Interviewer: The target is a DUF4890 domain-containing protein from Flavobacteriaceae: MKKTISLIAFLVVTITSFAQSKSNWNEGRFERSKVYAEMAAKEFNLTKAQQEELYEMKVQHYEDQYEATQKFNKGEITKEEKKESNKKFGRYFNKLTGKNYKELKPFYDKVNKELAKLK

The starting binder is a nanobody: QVQLQESGGGLVQPGGSLRLSCAASGSISAINTMGWYRQAPGKQREPVAISVNENLIYYAEPVKGRFTISRDNAQNKVYLQMNSLKPEDTAVYYCWLFDMDNTPSSWGQGTQVTVSS

Computed backbone of the complex, before any changes:
């Protein structure tokens, strides 16, 4: 039952590993969230309202990841607790798109390539 | 084009309070993020408080519990209530706006806050 959550955590762990060397809750997360929501809206034919919701949820996801990473590095939470922000966003995004991880993987690969261009 | 105008800075003793205001004018989409950054002499500009919307707000750790951001979306204004001010809060405070549909970020000219005996 928890195995599907682990797949979402894998995707975010690779991004988080690079981000852990630098504290970064600045304007970059907003630009990344904008790009993510825009690409998802095109890929999955989201309404404008859905795109706006996704943008806000992605901003929250980046903030949750940052806070969890800081707490994990201080020994305040476990590795499993650190993954919860990713699991939460994954459940939301599956519901929003009506798709499972396997169906979403091509999108994740595509969006991660675009986000890598933003620094 | 968006223009941002800050006000409410000044000189205050440690432990005092100030309320910053920022008015946004121009072409602004319905979804926008507003907030406050600050820059102390010789330091990089850093985020202080950011409001993604009325209900989704976060603060830099050094100001949690002392500063409160709020918005008046009808007037496109954002406020920063700064309580229990400390000398390390001394900086130029910049209003900032990020528009989901437009880029780049917009910045105010800044307002000086000085906390000194």

Where do they meet?

Designer: The target offers a loop carrying W25 and a helical surface where F30, Y55 and V59 lie among charged residues, including E27, E31, K34, K48, E52 and E56. All three of the binder's CDR loops touch it. Numbering runs sequentially along each chain, not by an antibody scheme. Every structure and outcome here is a computed prediction, not a lab result.

Interviewer: What is the expected effect of N53S, in the binder's CDR2?

Designer: Essentially no effect on predicted binding. Serine, like asparagine, is small and polar, and it keeps the hydrogen bond to target E56. The starting sequence remains our working design.

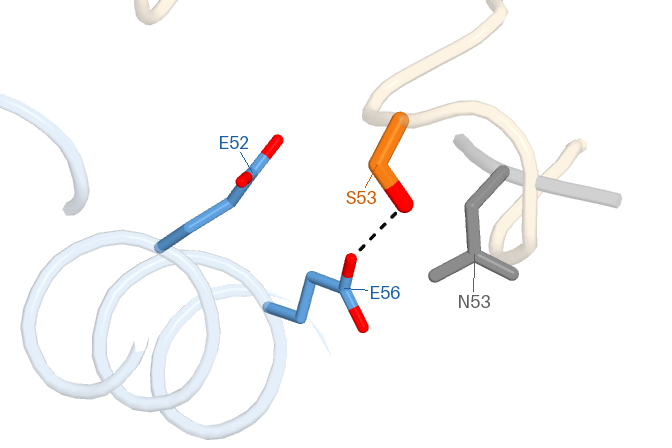
N53S beside target E52 and E56, with the old side chain gray, the new one orange and target residues blue. Dashes in these pictures mark polar contacts in a single prediction; a bond that most other predictions lack is treated as absent in the text.

Interviewer: What would you anticipate from N53R together with T103R in CDR3?

Designer: A decline in predicted binding. Long, positive side chains replace the partner of target E56 and a threonine that only grazes target E31 and K34. The variant has no reliable placement, so contacts can't show which substitution is responsible.

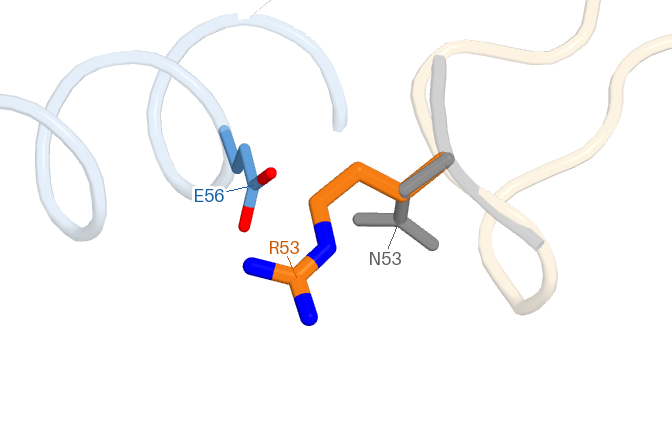
N53R near target E56, with the variant laid onto the earlier design's pose.

Interviewer: With F98L and N102A, both in CDR3, would the binder hold on more firmly?

Designer: Yes, it is predicted to. The smaller leucine still rests against target F30, E31 and K34, though it gives up Y55. Where N102 hardly reaches target K34, A102 makes a backbone hydrogen bond to it. The binder shifts, bringing its Y37 against target E27 and its V52 against target Y55. Smaller side chains may let it settle better, but neither substitution can take the credit alone. Both enter the working design.

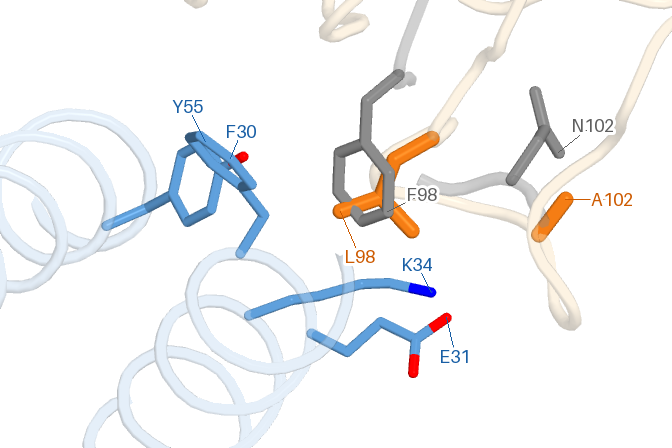
F98L and N102A with target F30, E31, K34 and Y55.

Interviewer: Is M100F, in CDR3, likely to make the binder stickier?

Designer: No, predicted binding is about unchanged. Methionine lies against target K34 and Y55, while phenylalanine, in a shifted pose, meets K48, Q51, E52 and Y55. That looks like an even trade, and M100 stays.

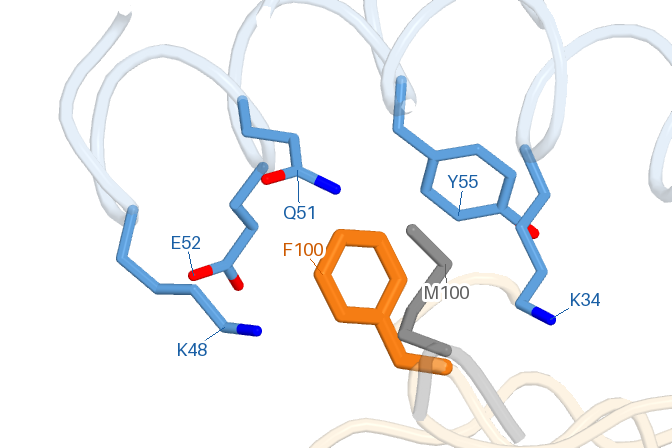
M100F with target K34, K48, Q51, E52 and Y55.

Interviewer: How would you rate N53R with L56R, both in CDR2, for affinity?

Designer: Null, most likely, by the prediction. R53 replaces a hydrogen bond to target E56 with salt bridges to E52 and E56. R56 gives up leucine's packing on target E56 and hydrogen-bonds to Q60. Exposed charge pairs often barely repay the cost of shedding water, which may apply here. Neither is kept.

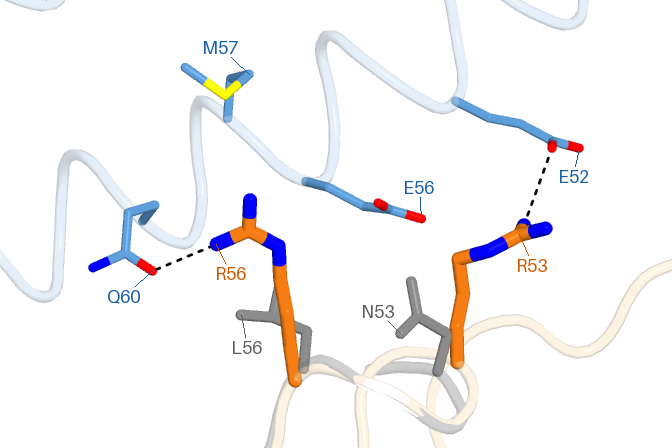
N53R and L56R with target E52, E56 and Q60.

Interviewer: Consider L98D with M100F. Does the pair raise, lower or preserve binding?

Designer: It lowers predicted binding sharply. No dependable pose remains to compare with L98 on target F30, E31 and K34, or M100 on target K34 and Y55. Since M100F alone is neutral, suspicion falls on aspartate, which would put a negative charge beside the target's F30 ring and acidic E31.

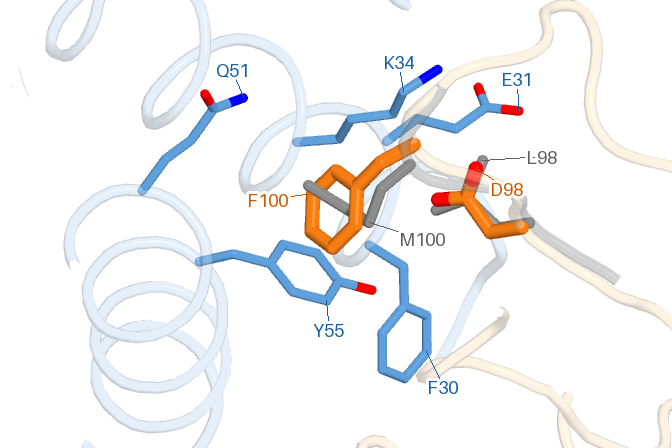
L98D and M100F laid onto the earlier design's pose, near target F30, E31, K34 and Y55.

Interviewer: What effect is expected from L56H?

Designer: Little or none on binding. Histidine exchanges leucine's contact with target E56 for a hydrogen bond to Q60, and the pose shifts, with binder I50 and A60 settling against target W25. These changes bring no net predicted gain, so L56 stays.

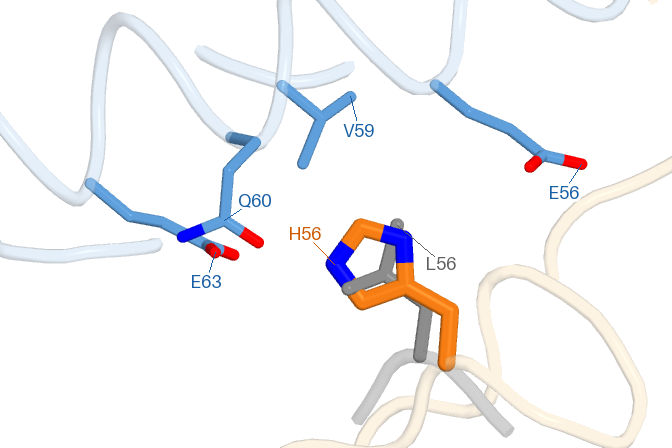
L56H with target E56, V59, Q60 and E63.

Interviewer: What outcome would you anticipate for V52W with Y59L, in the CDR2 region?

Designer: A large predicted decline, with no trustworthy pose. Binder V52 nestles against target F30 and Y55, whereas Y59 only brushes target W25. Tryptophan may be too big for the valine's space, though the pair doesn't isolate that.

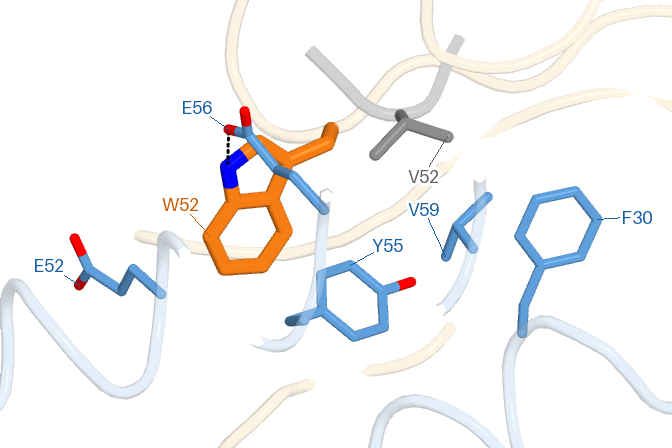
V52W with target F30, Y55 and V59.

Interviewer: Would L98Y with M100I give a firmer hold?

Designer: No, a looser one is predicted. In the working design these residues together cover target F30, E31, K34 and Y55. Tyrosine adds bulk and a hydroxyl, and isoleucine branches near the backbone. Either might fit poorly, but the variant's placement is too uncertain to tell.

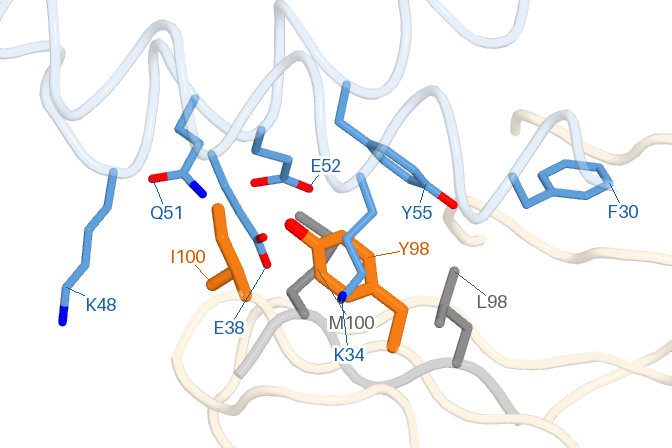
L98Y and M100I with target F30, K34, E52 and Y55.

Interviewer: Is I31F, in CDR1, likely to make it stickier?

Designer: Yes, likely stickier, as modelled. In the working design isoleucine touches only target E52, while phenylalanine reaches Y55 too. The larger ring probably covers more of this helix, including the tyrosine's aromatic surface. F31 is carried forward.

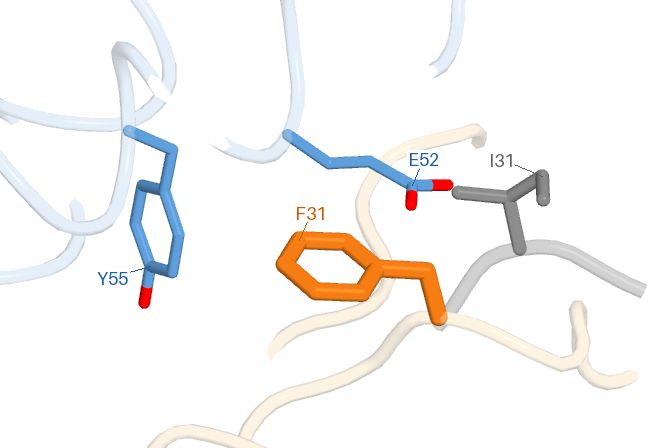
I31F with target E52 and Y55.

Interviewer: Is Y58L, in CDR2, positive, negative or null for affinity?

Designer: Positive, the prediction suggests. Leucine keeps tyrosine's contacts with target W25 and F30 and lets go of V59, which binder V52 picks up. A compact hydrophobic side chain may fit those aromatic rings more comfortably. L58 joins the working design.

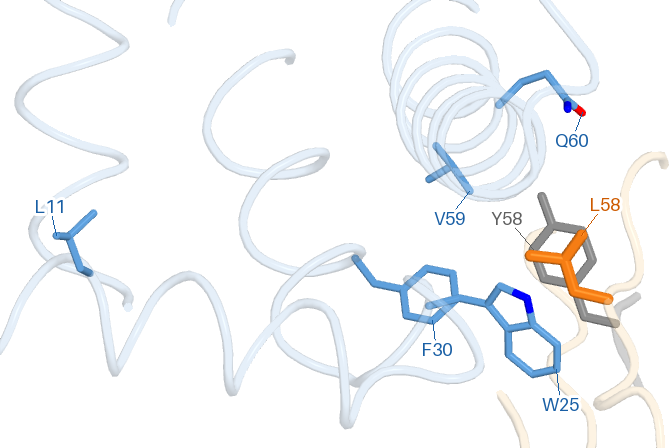
Y58L with target W25, F30 and V59.

Interviewer: Consider N53S with L56R. What happens to binding?

Designer: It is predicted to fall. Serine preserves the hydrogen bond to target E56, but arginine leaves leucine's place on target E56 and V59 to lie against Q60 and hydrogen-bond to it. Binder F31 also loses target Y55. Because N53S alone is neutral in the starting design, arginine is the likelier cause.

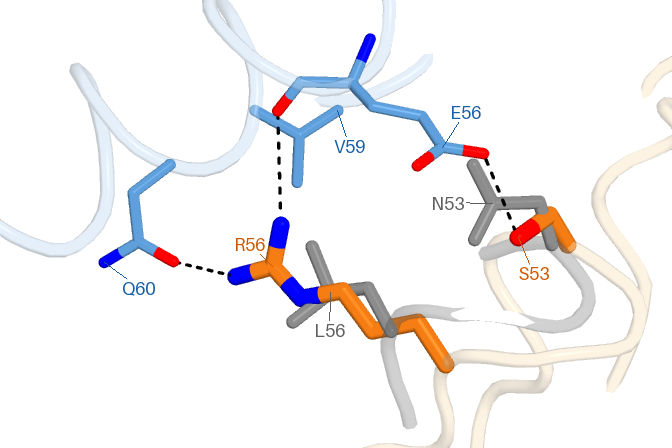
N53S and L56R with target E56, V59 and Q60.

Interviewer: What is the expected effect of N53S with L56F?

Designer: It is expected to enhance binding. S53 again bonds to target E56, while F56 keeps leucine's contacts with target E56 and V59 and adds Q60. Binder F31 gains target E56 as well. This variant differs from the previous one only at position 56, so phenylalanine outdoes arginine there, plausibly by spreading a nonpolar face across the helix. Both substitutions are kept.

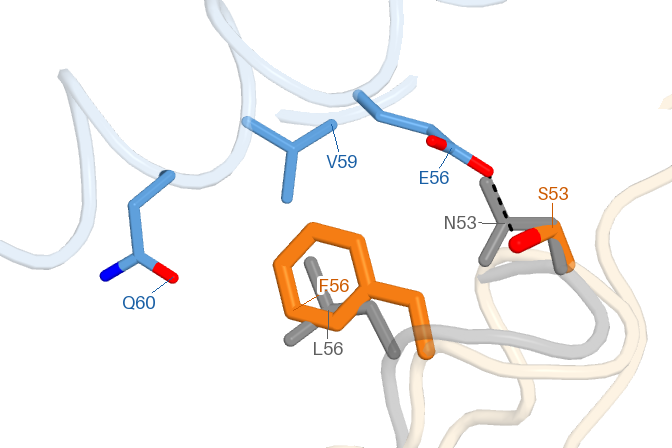
N53S and L56F with target E56, V59 and Q60.

Interviewer: What would you anticipate from M100L with S105P, both in CDR3?

Designer: A steep decline in predicted binding. Leucine retains target K34 and Y55 and adds E52, but proline merely rests on target E31, lacking the hydroxyl that serine offers for a hydrogen bond. The pose also shifts. This pair alone can't apportion the loss.

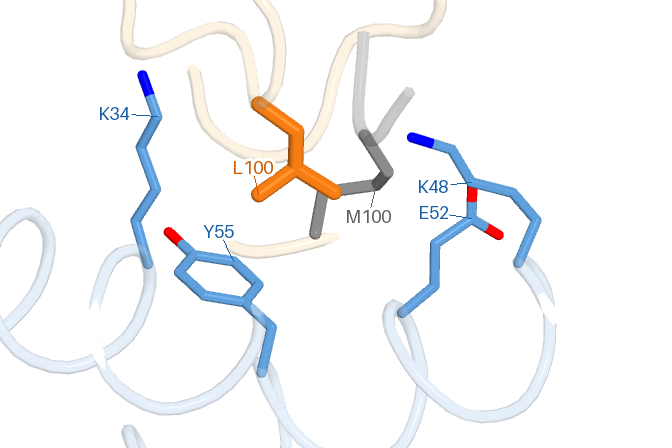
M100L with target K34, K48, E52 and Y55.

Interviewer: Would the binder hold more firmly with D101N and S105P?

Designer: No, less firmly, by the prediction. Neutral asparagine loses aspartate's salt bridge to target K48 and finds no steady partner. Proline drops the hydrogen bond to target E31 and only skims E27. Binder F31 and L98 lose some packing too. Either CDR3 polar link may matter, but here they go together.

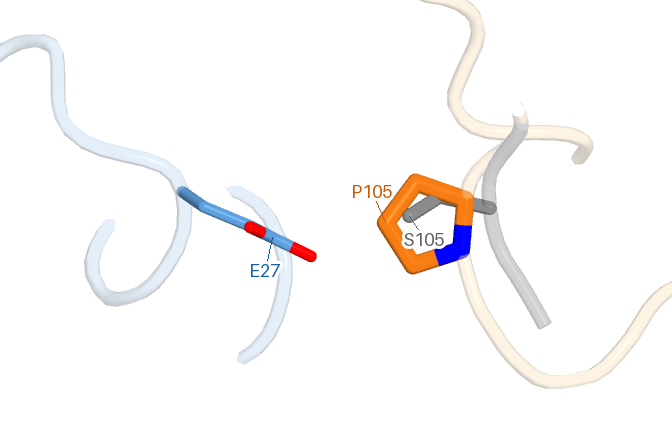
S105P near target E27, with the old binder laid onto the new pose.

Interviewer: Is F31S with L98F likely to be stickier?

Designer: No, it is predicted to be far less sticky. F31 spans target E52, Y55 and E56, while serine scarcely reaches E52. F98 keeps leucine's contacts and regains target Y55, but the pose shifts, parting binder L58 from target F30 and binder D99 from target K34. Both positions are ones where earlier gains are undone, so both may contribute.

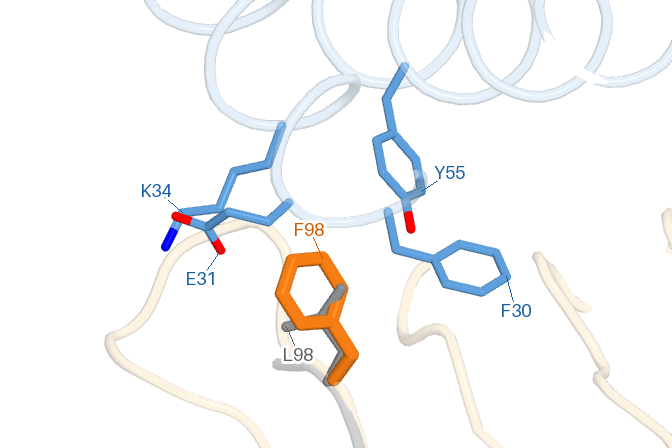
L98F with target F30, E31, K34 and Y55, with the old binder laid onto the new pose.

Interviewer: How would you rate T33Y, in CDR1, together with L98D?

Designer: Strongly negative for predicted affinity, and no convincing pose emerges. Tyrosine replaces a small residue that hydrogen-bonds to target Y55, and aspartate removes leucine's nonpolar surface from target F30, E31 and K34. Both variants with D98 fare very badly, so T33Y's own effect stays unknown.

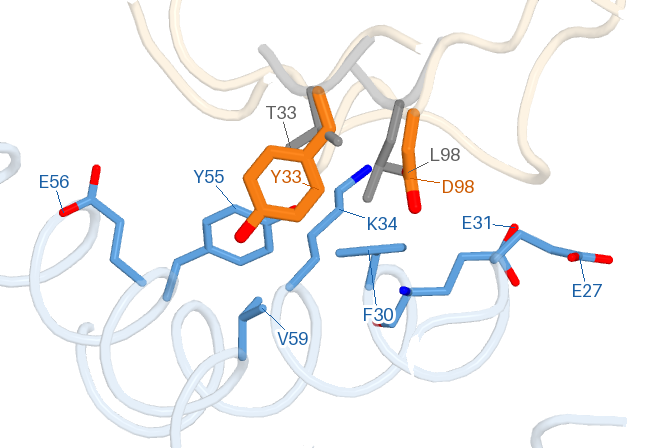
T33Y and L98D laid onto the earlier design's pose, near target F30, E31, K34 and Y55.

Interviewer: Consider F56R with D99G in CDR3. Does that raise, lower or preserve binding?

Designer: It greatly lowers computed binding. Arginine gains a hydrogen bond to target Q60 and a salt bridge to E63, but forfeits the ring's packing across E56, V59 and Q60. Glycine keeps the backbone bond to target K34, though it may loosen the loop. The binder shifts and its F31 comes off target E52, Y55 and E56. The new polar contacts apparently can't replace that packing.

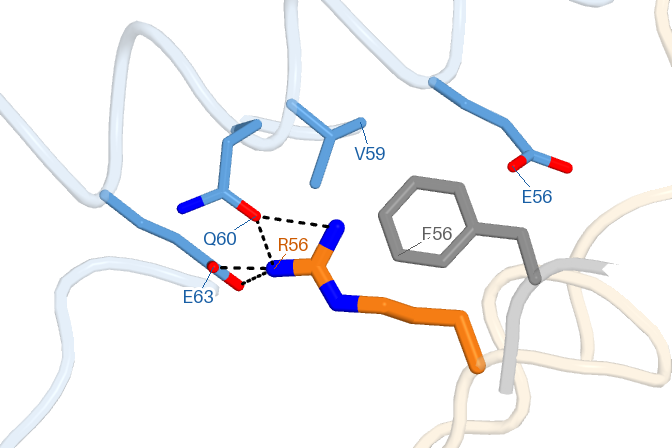
F56R with target E56, V59, Q60 and E63.

Interviewer: What is the expected effect of M100L alone?

Designer: It is expected to diminish binding greatly. Leucine keeps methionine's contacts with target K34 and Y55 and adds E52, so the local contacts don't explain the loss. Binder F31 does lose target Y55 and E56, so perhaps the branched side chain disturbs it. This substitution could also account for the decline when paired with S105P.

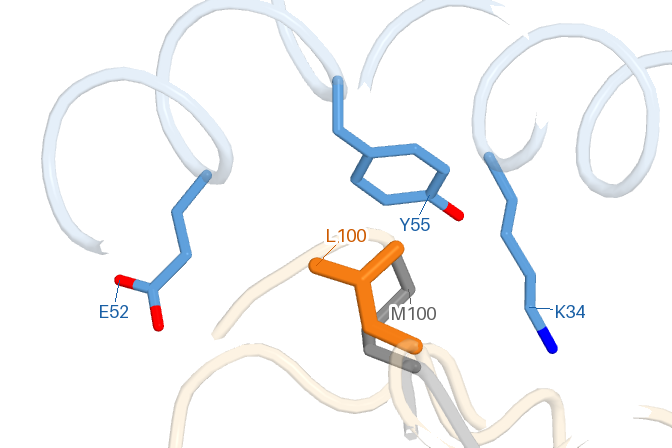
M100L with target K34, E52 and Y55.

Interviewer: Which design comes out best overall?

Designer: The working design carrying I31F, N53S, L56F, Y58L, F98L and N102A. It is predicted to bind far better than the start, and its interface is modelled with confidence. Its sequence is: QVQLQESGGGLVQPGGSLRLSCAASGSISAFNTMGWYRQAPGKQREPVAISVSENFILYAEPVKGRFTISRDNAQNKVYLQMNSLKPEDTAVYYCWLLDMDATPSSWGQGTQVTVSS

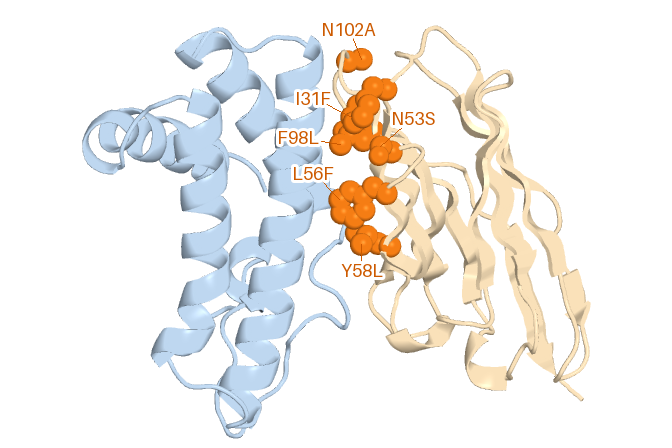
The whole final complex, with the target pale blue, the binder pale orange and side chains that differ from the start as orange spheres.

Interviewer: So what does this target want from a binder?

Designer: Despite the site's many charges, the predictions favor well-fitted nonpolar packing. They favor phenylalanine at binder positions 31 and 56, along the target helix from E52 to Q60. Around target W25 and F30 they favor compact hydrophobic residues: leucine at binder position 58 and, on evidence from paired substitutions, leucine at 98 and valine at 52. Methionine suits position 100, with phenylalanine tolerated in an earlier design, and either serine or asparagine serves at 53.

The favored design also keeps polar links from binder T33 to target Y55, D101 to target K48, S105 to target E31, and the CDR3 backbone to target K34, though none is tested alone. The predictions argue against leucine at 100 and, less directly, against aspartate at 98, tryptophan at 52 and serine at 31. They give no reward for the added arginines either: even on this acidic surface, they favor keeping the aromatic packing over trading it for a salt bridge.